Mutating a minibinder against the arsenic resistance N-acetyltransferase ArsN2

The target is ArsN2 from Nitrogeniibacter aestuarii.

Target sequence: MTTRRISALANLDEACRMLAAEGLPTEDLTGANPPAMFGLFEGEALVGAVGLEAHPPFGLLRSLVVASDHRGRGLAQALIQFIEREAAQAGIRRIYLLTTSAQGFFESVGYCVSLRETAPAAITRTAQFAGLCPASATLMMRAVD

Starting binder sequence: DPDDEPVAVIVEFDSPDELREFYERLVGEPLDDDNISEPRRISPDITADITANFDGDDPVSVTIIVRARGGDVPTIDPDGRFLFQ

Predicted structure:
């Protein structure tokens, strides 16, 4: 039996290194409207991260990463479950995300492909949507009840 | 506020049978094939959302989401009981 914890990140340095190693954007994690960032810990070691940009009633799930030696253990699912609960508490009804390589995974946890032209303005104005993610990234969405 | 800070504890098991026993003990119902659960009271003052995570058909971990006061994250002893500091 192994235990891990998800909790808020105070220091983003290690999470930024993990994200950069996976080619994920980090430059908008600070500034005027940063996402809420959470870390996945094994003891004191950071082994994953996830972020939520709140734009009620919409949210953007972003910055999801699990250390390569911790994959295949349901940890990304756990991070997503945690973010969906946080989103619901913040009055979010729909969560969006952009992905280049993980469409099948997100479909397996209840996300559906969404056309970019159907995205609300609050989502299309985000730095992720407007430029930081490739134009080829797939937009996906899930309703949160 | 620290009293409202959300935390999760993820418990990974080496065998699906151990996980199913733990889940049933914690939730009071057998694990079904979906990882959706209702909030459950786990102590007089704490309610948790409890779900299972799967790799294919095999459950591999249980996620327990709570609102911990001041960083009082529950720990789980080898018998699967919650300990609060």
């Amino acid at each position: 039996m192994t235990t891990r914890r998800i909790s808020a990140l105070a220091n983003l340095d290690e999470a930024c290194r993990m994200l950069a190693a996976e080619g994920l954007p980090t430059e908008d994690l600070t500034g005027a409207n940063p996402p809420a960032m959470f870390g996945l810990f094994e003891g004191e070691a950071l082994v994953g991260a996830v972020g939520l940009e709140a734009h009620p009633p919409f949210g953007l799930l972003r910055s999801l990463v699990v250390a390569s030696d911790h994959r295949g253990r349901g940890l990304a699912q756990a991070l997503i479950q945690f973010i969906e609960r946080e989103a619901a508490q913040a009055g979010i009804r729909r969560i969006y995300l952009l992905t280049t390589s993980a469409q099948g995974f997100f479909e397996s946890v209840g996300y559906c492909v969404s056309l970019r032209e159907t995205a609300p303005a609050a989502i299309t104005r985000t730095a992720q949507f407007a430029g930081l993610c490739p134009a080829s990234a797939t937009l996906m969405m899930r309703a949160v009840d | 506020d620290p009293d409202d800070e959300p935390v999760a504890v993820i418990v990974e098991f080496d065998s699906p049978d151990e996980l199913r026993e733990f889940y049933e003990r914690l939730v009071g119902e057998p694990l079904d094939d979906d990882n959706i659960s209702e909030p459950r009271r786990i102590s007089p003052d704490i309610t948790a959302d409890i779900t299972a995570n799967f790799d294919g058909d095999d459950p591999v971990s249980v996620t327990i989401i709570v609102r911990a006061r001041g960083g009082d994250v529950p720990t789980i002893d080898p018998d699967g009981r919650f300990l609060f500091q």

Plausible as they may seem, all the structures and binding effects described here are computed predictions, and none has been measured.

1. What does N35A, in the binder's second strand, do? Prediction: The variant ranks about level with the starting design, which remains the baseline. Binder N35 only grazes target Q77 and Q81, and alanine makes no lasting contact. The amide probably contributes little at this edge of the interface.

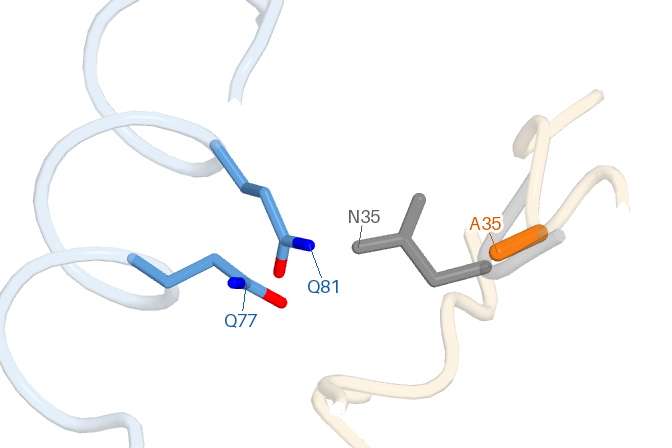
Binder N35A is shown with target Q77 and Q81, with the old side chain gray, the new one orange and target residues blue, as in all the close-ups. Throughout, dashed lines are the polar contacts of just the one model drawn; only those that persist from model to model count as bonds in the text.

2. How does P6L, in the binder's first strand, fare? Prediction: It outperforms the baseline by a wide margin in silico and takes its place. Proline rests against F82 and E86 of a target helix, whereas leucine keeps both and extends to R85 and Q89. Its longer nonpolar side chain likely covers the aromatic ring and the carbon stems of these polar residues more fully. Elsewhere, binder S61 gains a hydrogen bond to the backbone of target R73, while binder R67 loses its salt bridge with target E86.

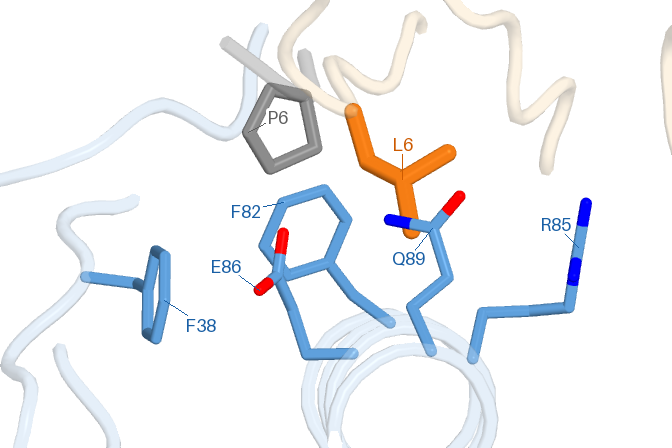
Binder P6L is shown with target F38, F82, R85, E86 and Q89.

3. What happens with L6V at the same position? Prediction: The variant ranks worse, so leucine stays. Valine touches target F82 and E86 but falls short of R85 and Q89, much as proline does. Binder R67 recovers its salt bridge, yet that does not make up the difference. Reach seems to matter here as well as nonpolar character.

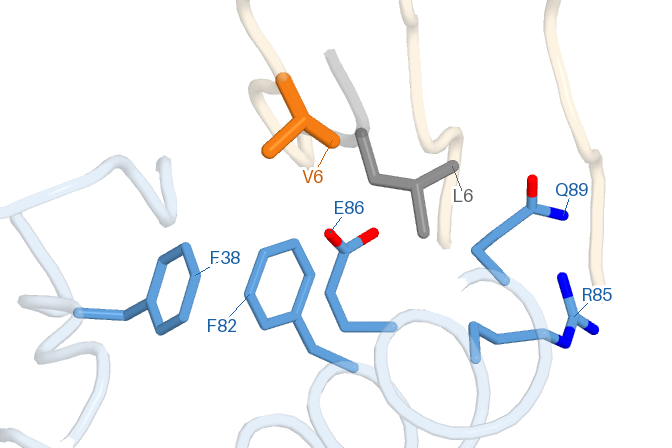
Binder L6V is shown with target F38, F82, R85, E86 and Q89.

4. What follows from I65A, in the binder's fourth strand? Prediction: It is inferior by the score and is set aside. Isoleucine lies against target Q81, F82 and R85, but alanine retains only R85. Binder T63 also loses its contacts with target A78 and Q81. A methyl group is probably too small to fill the space between the binder's sheet and the target's helix.

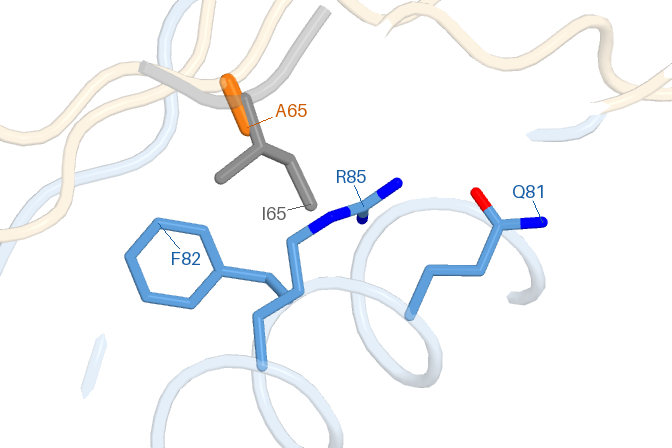
Binder I65A is shown with target Q81, F82 and R85.

5. How does the binder respond to I10E/F13W/S61Y, in its first strand, a loop and its fourth strand? Prediction: The combination is expected to be a much weaker binder and is dropped. Binder E10 keeps the backbone hydrogen bond to target R4 and adds a salt bridge to it, but gives up isoleucine's packing against target R4, R5, I6 and A78. Binder W13 touches target M1 as phenylalanine does, while Y61 loses serine's hydrogen bond to target R73. A charge in a largely nonpolar site may be costly, though no mutation is tested alone.

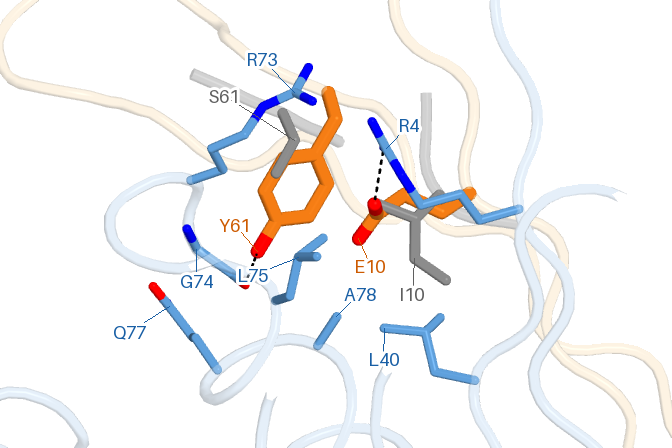
Binder I10E and S61Y are shown with target R4, L40, R73, G74, L75, Q77 and A78.

6. What is the effect of E12K, in the binder's first strand? Prediction: It is predicted to impair binding severely, so glutamate stays. Binder E12 forms salt bridges with target R4 and R73. Lysine preserves the backbone hydrogen bond to target T2 but puts a positive charge beside both arginines. Exchanging attraction for repulsion is the likely cause.

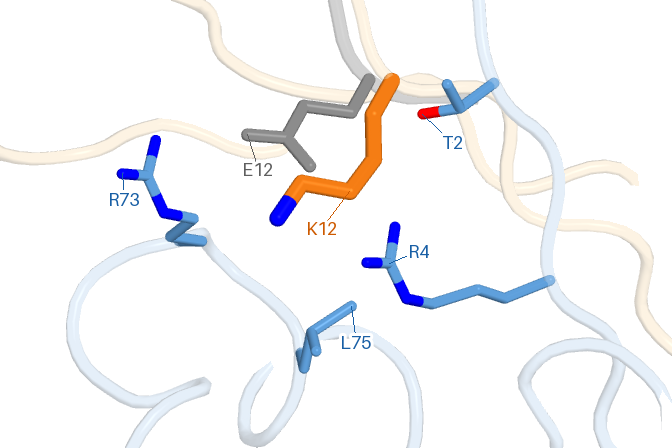
Binder E12K is shown with target T2, R4, R73 and L75.

7. Where does L6I/S61G/P78L, in two binder strands and a loop, stand? Prediction: It underperforms in silico, leaving the baseline unchanged. Binder I6 touches target F82, E86 and Q89 but misses R85, perhaps because isoleucine branches closer to the backbone than leucine. Binder G61 cannot make serine's hydrogen bond to target R73, while binder L78 settles against target M1, which proline only brushes. Either loss could contribute.

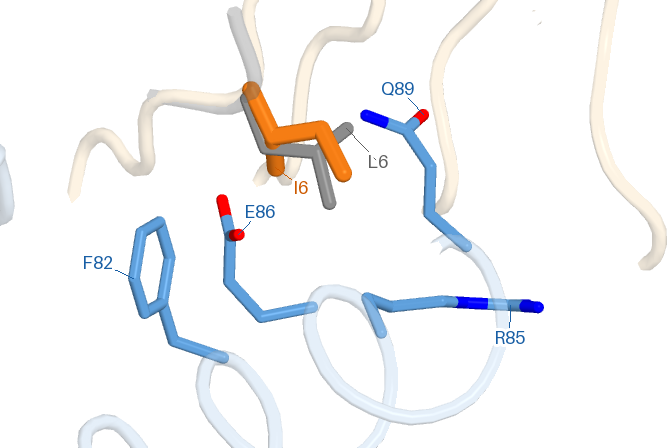
Binder L6I is shown with target F82, R85, E86 and Q89.

8. And L6K, in the binder's first strand? Prediction: This variant ranks far worse and is not kept. Lysine forms a salt bridge with target E86 and a hydrogen bond with Q89, but leucine's packing along the helix, including against F82, disappears. Polar bonds near the solvent are apparently poor compensation for that nonpolar contact.

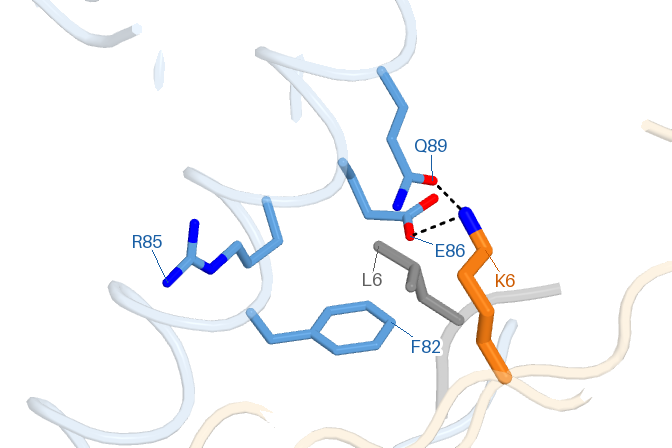
Binder L6K is shown with target F82, R85, E86 and Q89.

9. What comes of L6E/I10Y/P78I, in the binder's first strand and a loop? Prediction: The variant is far inferior by the score and is discarded. It has no reliably modelled placement on the target, so its contacts cannot be read. In the baseline, binder L6 lies on the target's helix and I10 sits between the target's strand and helix. A charge at the former or a large ring at the latter could disturb the fit, but the mutations cannot be separated.

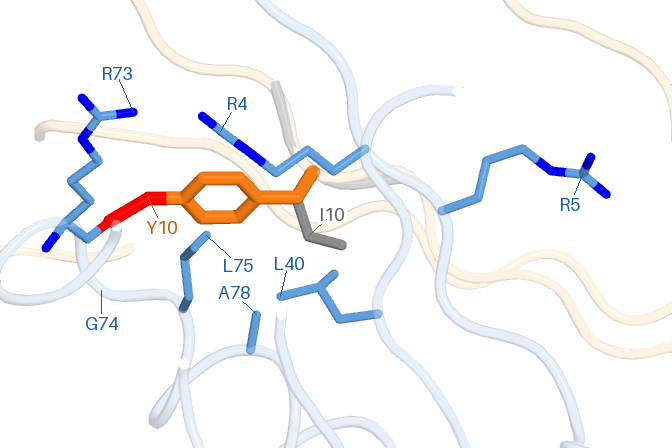
Binder I10Y is shown with target R4, R5, L40, R73, G74, L75 and A78.

10. How does A8K/S61K/P78R, in two binder strands and a loop, compare? Prediction: A much weaker binder is expected, and the baseline holds. The complex cannot be modelled with confidence. In the baseline, binder A8 pairs its backbone with target I6 and nestles against I6 and F82, where lysine may not fit. Binder K61 could also be repelled by target R73. Neither explanation is tested separately.

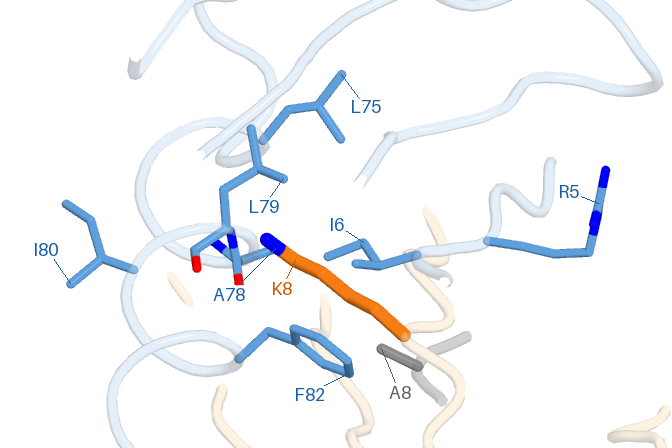
Binder A8K is shown with target R5, I6, L75, A78, L79, I80 and F82, with the variant laid onto the baseline's pose.

11. What about V7W/E38Y/T63H, in the binder's first, second and fourth strands? Prediction: It underperforms badly in silico and is not adopted. Binder W7 rests on target S7, which valine only skims, and binder position 38 makes no lasting target contact before or after. Binder H63, like threonine, touches target A78 and hydrogen-bonds to Q81. Some packing is lost elsewhere, including that of binder E12 on target R73, but the contacts do not explain so large a drop.

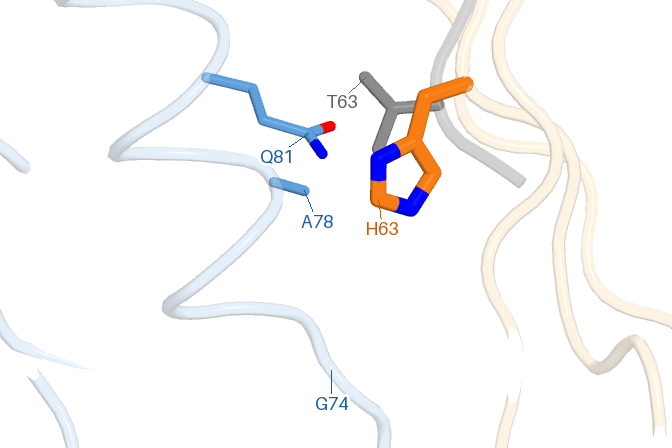
Binder T63H is shown with target G74, A78 and Q81.

12. What does A8W, in the binder's first strand, bring? Prediction: The mutation is predicted to impair binding greatly, so alanine stays. No dependable arrangement of the complex emerges. Alanine's methyl group sits against target I6 and F82, right beside the backbone pairing. An indole ring probably cannot fit there without pushing the strands apart.

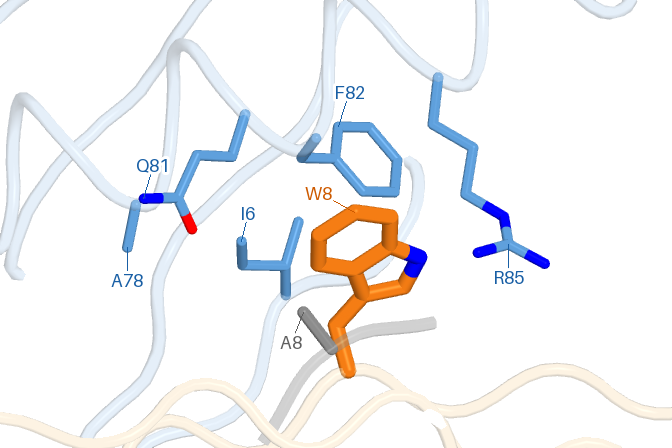
Binder A8W is shown with target I6, A78, Q81, F82 and R85.

13. How does F54L/D58E/T63L, in a binder loop and the fourth strand, turn out? Prediction: It is superior by the score and becomes the baseline. Binder L63 trades threonine's hydrogen bond to target Q81 for packing against it, while still touching A78. Binder E58 reaches the backbone of target G74 with a hydrogen bond, where aspartate has no lasting contact, and L54 loses the backbone hydrogen bond that F54 makes to target Q77. Elsewhere, binder I10, P59 and I76 gain contact with target L75, R73 and M1, respectively. Fuller helix coverage and the new loop bond may both help, but no single mutation can be credited.

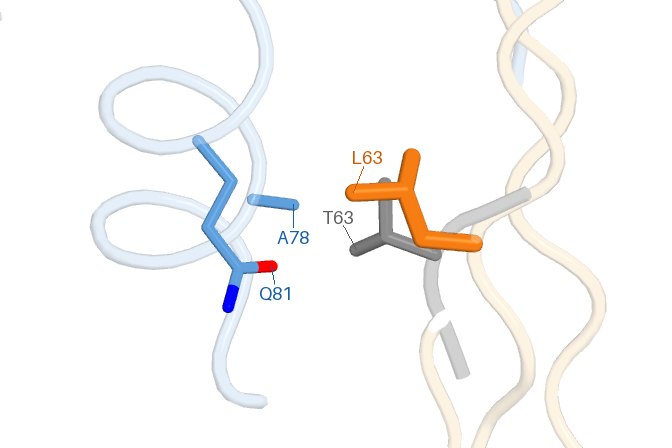
Binder T63L is shown with target A78 and Q81.

14. What results from I10V, in the binder's first strand? Prediction: It ranks far worse than the new baseline, which keeps isoleucine. Valine holds the backbone hydrogen bond to target R4 and the contact with I6, but loses L75 and A78 on the helix. Binder I76 also leaves target M1 and T3. Isoleucine's extra carbon seems to help it span the target's strand and helix.

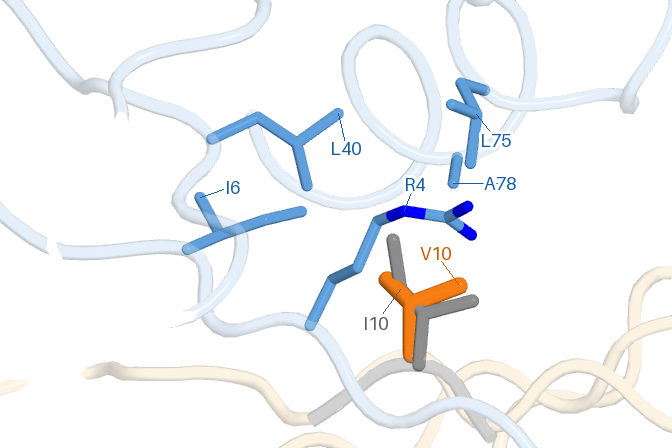
Binder I10V is shown with target R4, I6, L40, L75 and A78.

15. How does V9F/I10V/D49E, in the binder's first and third strands, perform? Prediction: It is expected to be a weaker binder and is passed over. Binder F9 lies against target T3 and R5, which valine only grazes. Binder E49 keeps the salt bridge with target R85 but loses aspartate's packing. Here V10 does reach target L75 and A78, so its shortfall depends on context. The drop is smaller than for I10V alone, perhaps because F9 compensates, though V9F is not isolated.

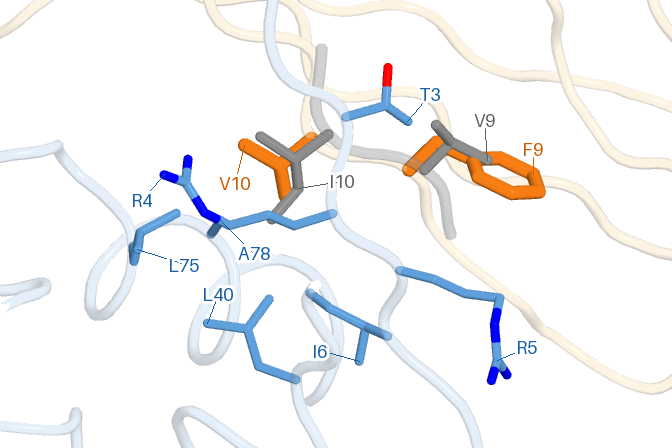
Binder I10V and V9F are shown with target T3, R4, R5, I6, L40, L75 and A78.

16. What happens with A8Q, in the binder's first strand? Prediction: It is far inferior by the score, and alanine is retained. Glutamine keeps the backbone hydrogen bond to target I6 and touches F82, but no longer packs against I6. The binder shifts, and its L6 comes away from target F82, R85 and E86. Together with the lysine and tryptophan variants, this suggests a site with room only for a small side chain.

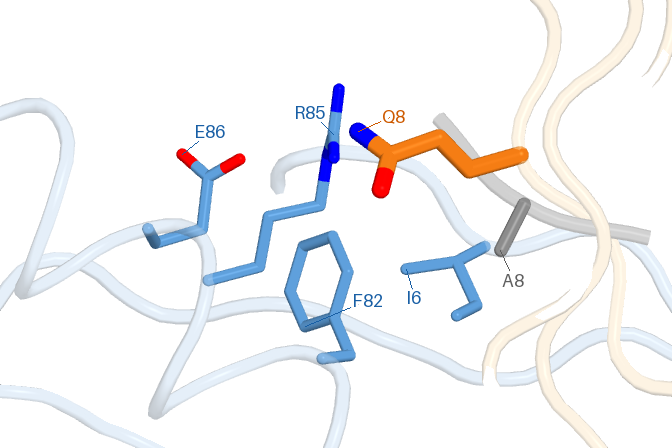
Binder A8Q is shown with target I6, F82, R85 and E86.

17. What does D49E, in the binder's third strand, do by itself? Prediction: It underperforms heavily in silico, so aspartate stays. Both acids pack against target R85 and form a salt bridge with it, so the local contacts do not explain the result. Farther away, binder P59 loses target R73, and binder I76 loses target M1 and T3. The longer side chain may subtly alter how the binder sits.

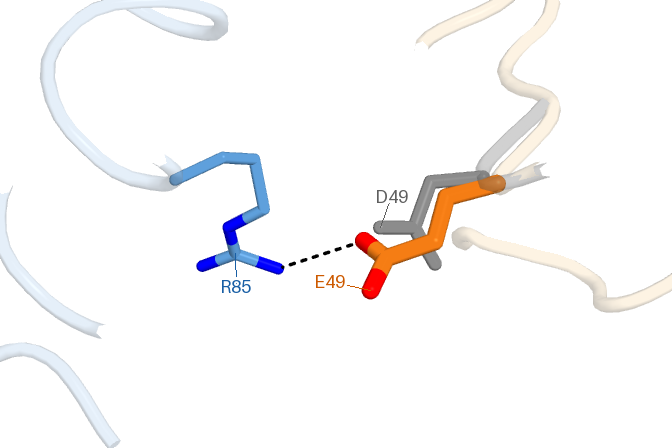
Binder D49E is shown with target R85.

18. How does P16L/P78E/F82I, in the binder's first helix, a loop and its sixth strand, fare? Prediction: The variant ranks worse and is not carried forward. None of these binder positions contacts the target steadily before or after, although binder E78 brushes target M1. Binder I76 loses its packing against target M1 and T3. The effect may be indirect, acting through the binder's own fold.

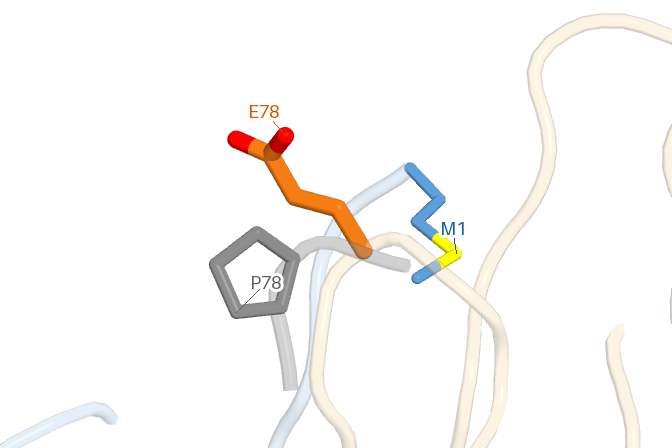
Binder P78E is shown with target M1.

The best design overall is variant 13, which carries P6L/F54L/D58E/T63L. It ranks far better than the starting design, and its interface is modelled with confidence.

Final binder sequence: DPDDELVAVIVEFDSPDELREFYERLVGEPLDDDNISEPRRISPDITADITANLDGDEPVSVLIIVRARGGDVPTIDPDGRFLFQ

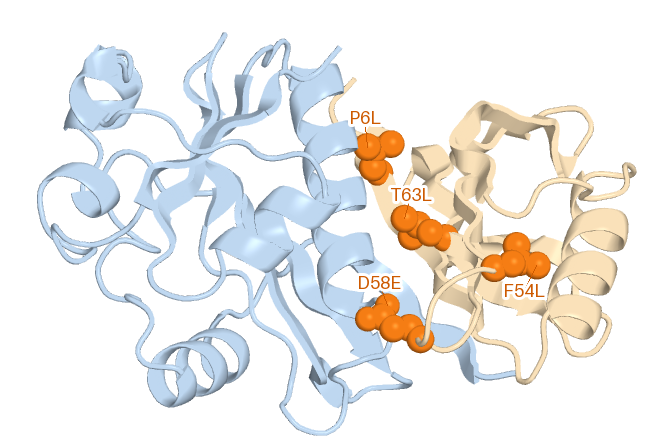
The whole final complex is shown with the target pale blue, the binder pale orange and the side chains that differ from the start as orange spheres.

What does this target want from a binder? The predictions favor a strand that pairs with the target's first strand, with binder positions 8, 10 and 12 making backbone hydrogen bonds to target I6, R4 and T2. Each has its own preferred side chain: a small alanine at 8, isoleucine at 10 to span target I6, L75 and A78, and glutamate at 12 to meet target R4 and R73.

Along the target's helix, the predictions favor nonpolar side chains with enough reach, namely leucine at binder position 6 and isoleucine at 65, both against target F82 and R85. Aspartate is preferred to glutamate at binder position 49, opposite target R85. Binder L63 and E58 belong to a favorable combination, although their separate worth is unknown.

The predictions argue against bulk at binder position 8, shorter side chains at 6, 10 or 65, and positive charge at 12. They also disfavor trading the nonpolar packing at position 6, and possibly at 10, for a salt bridge.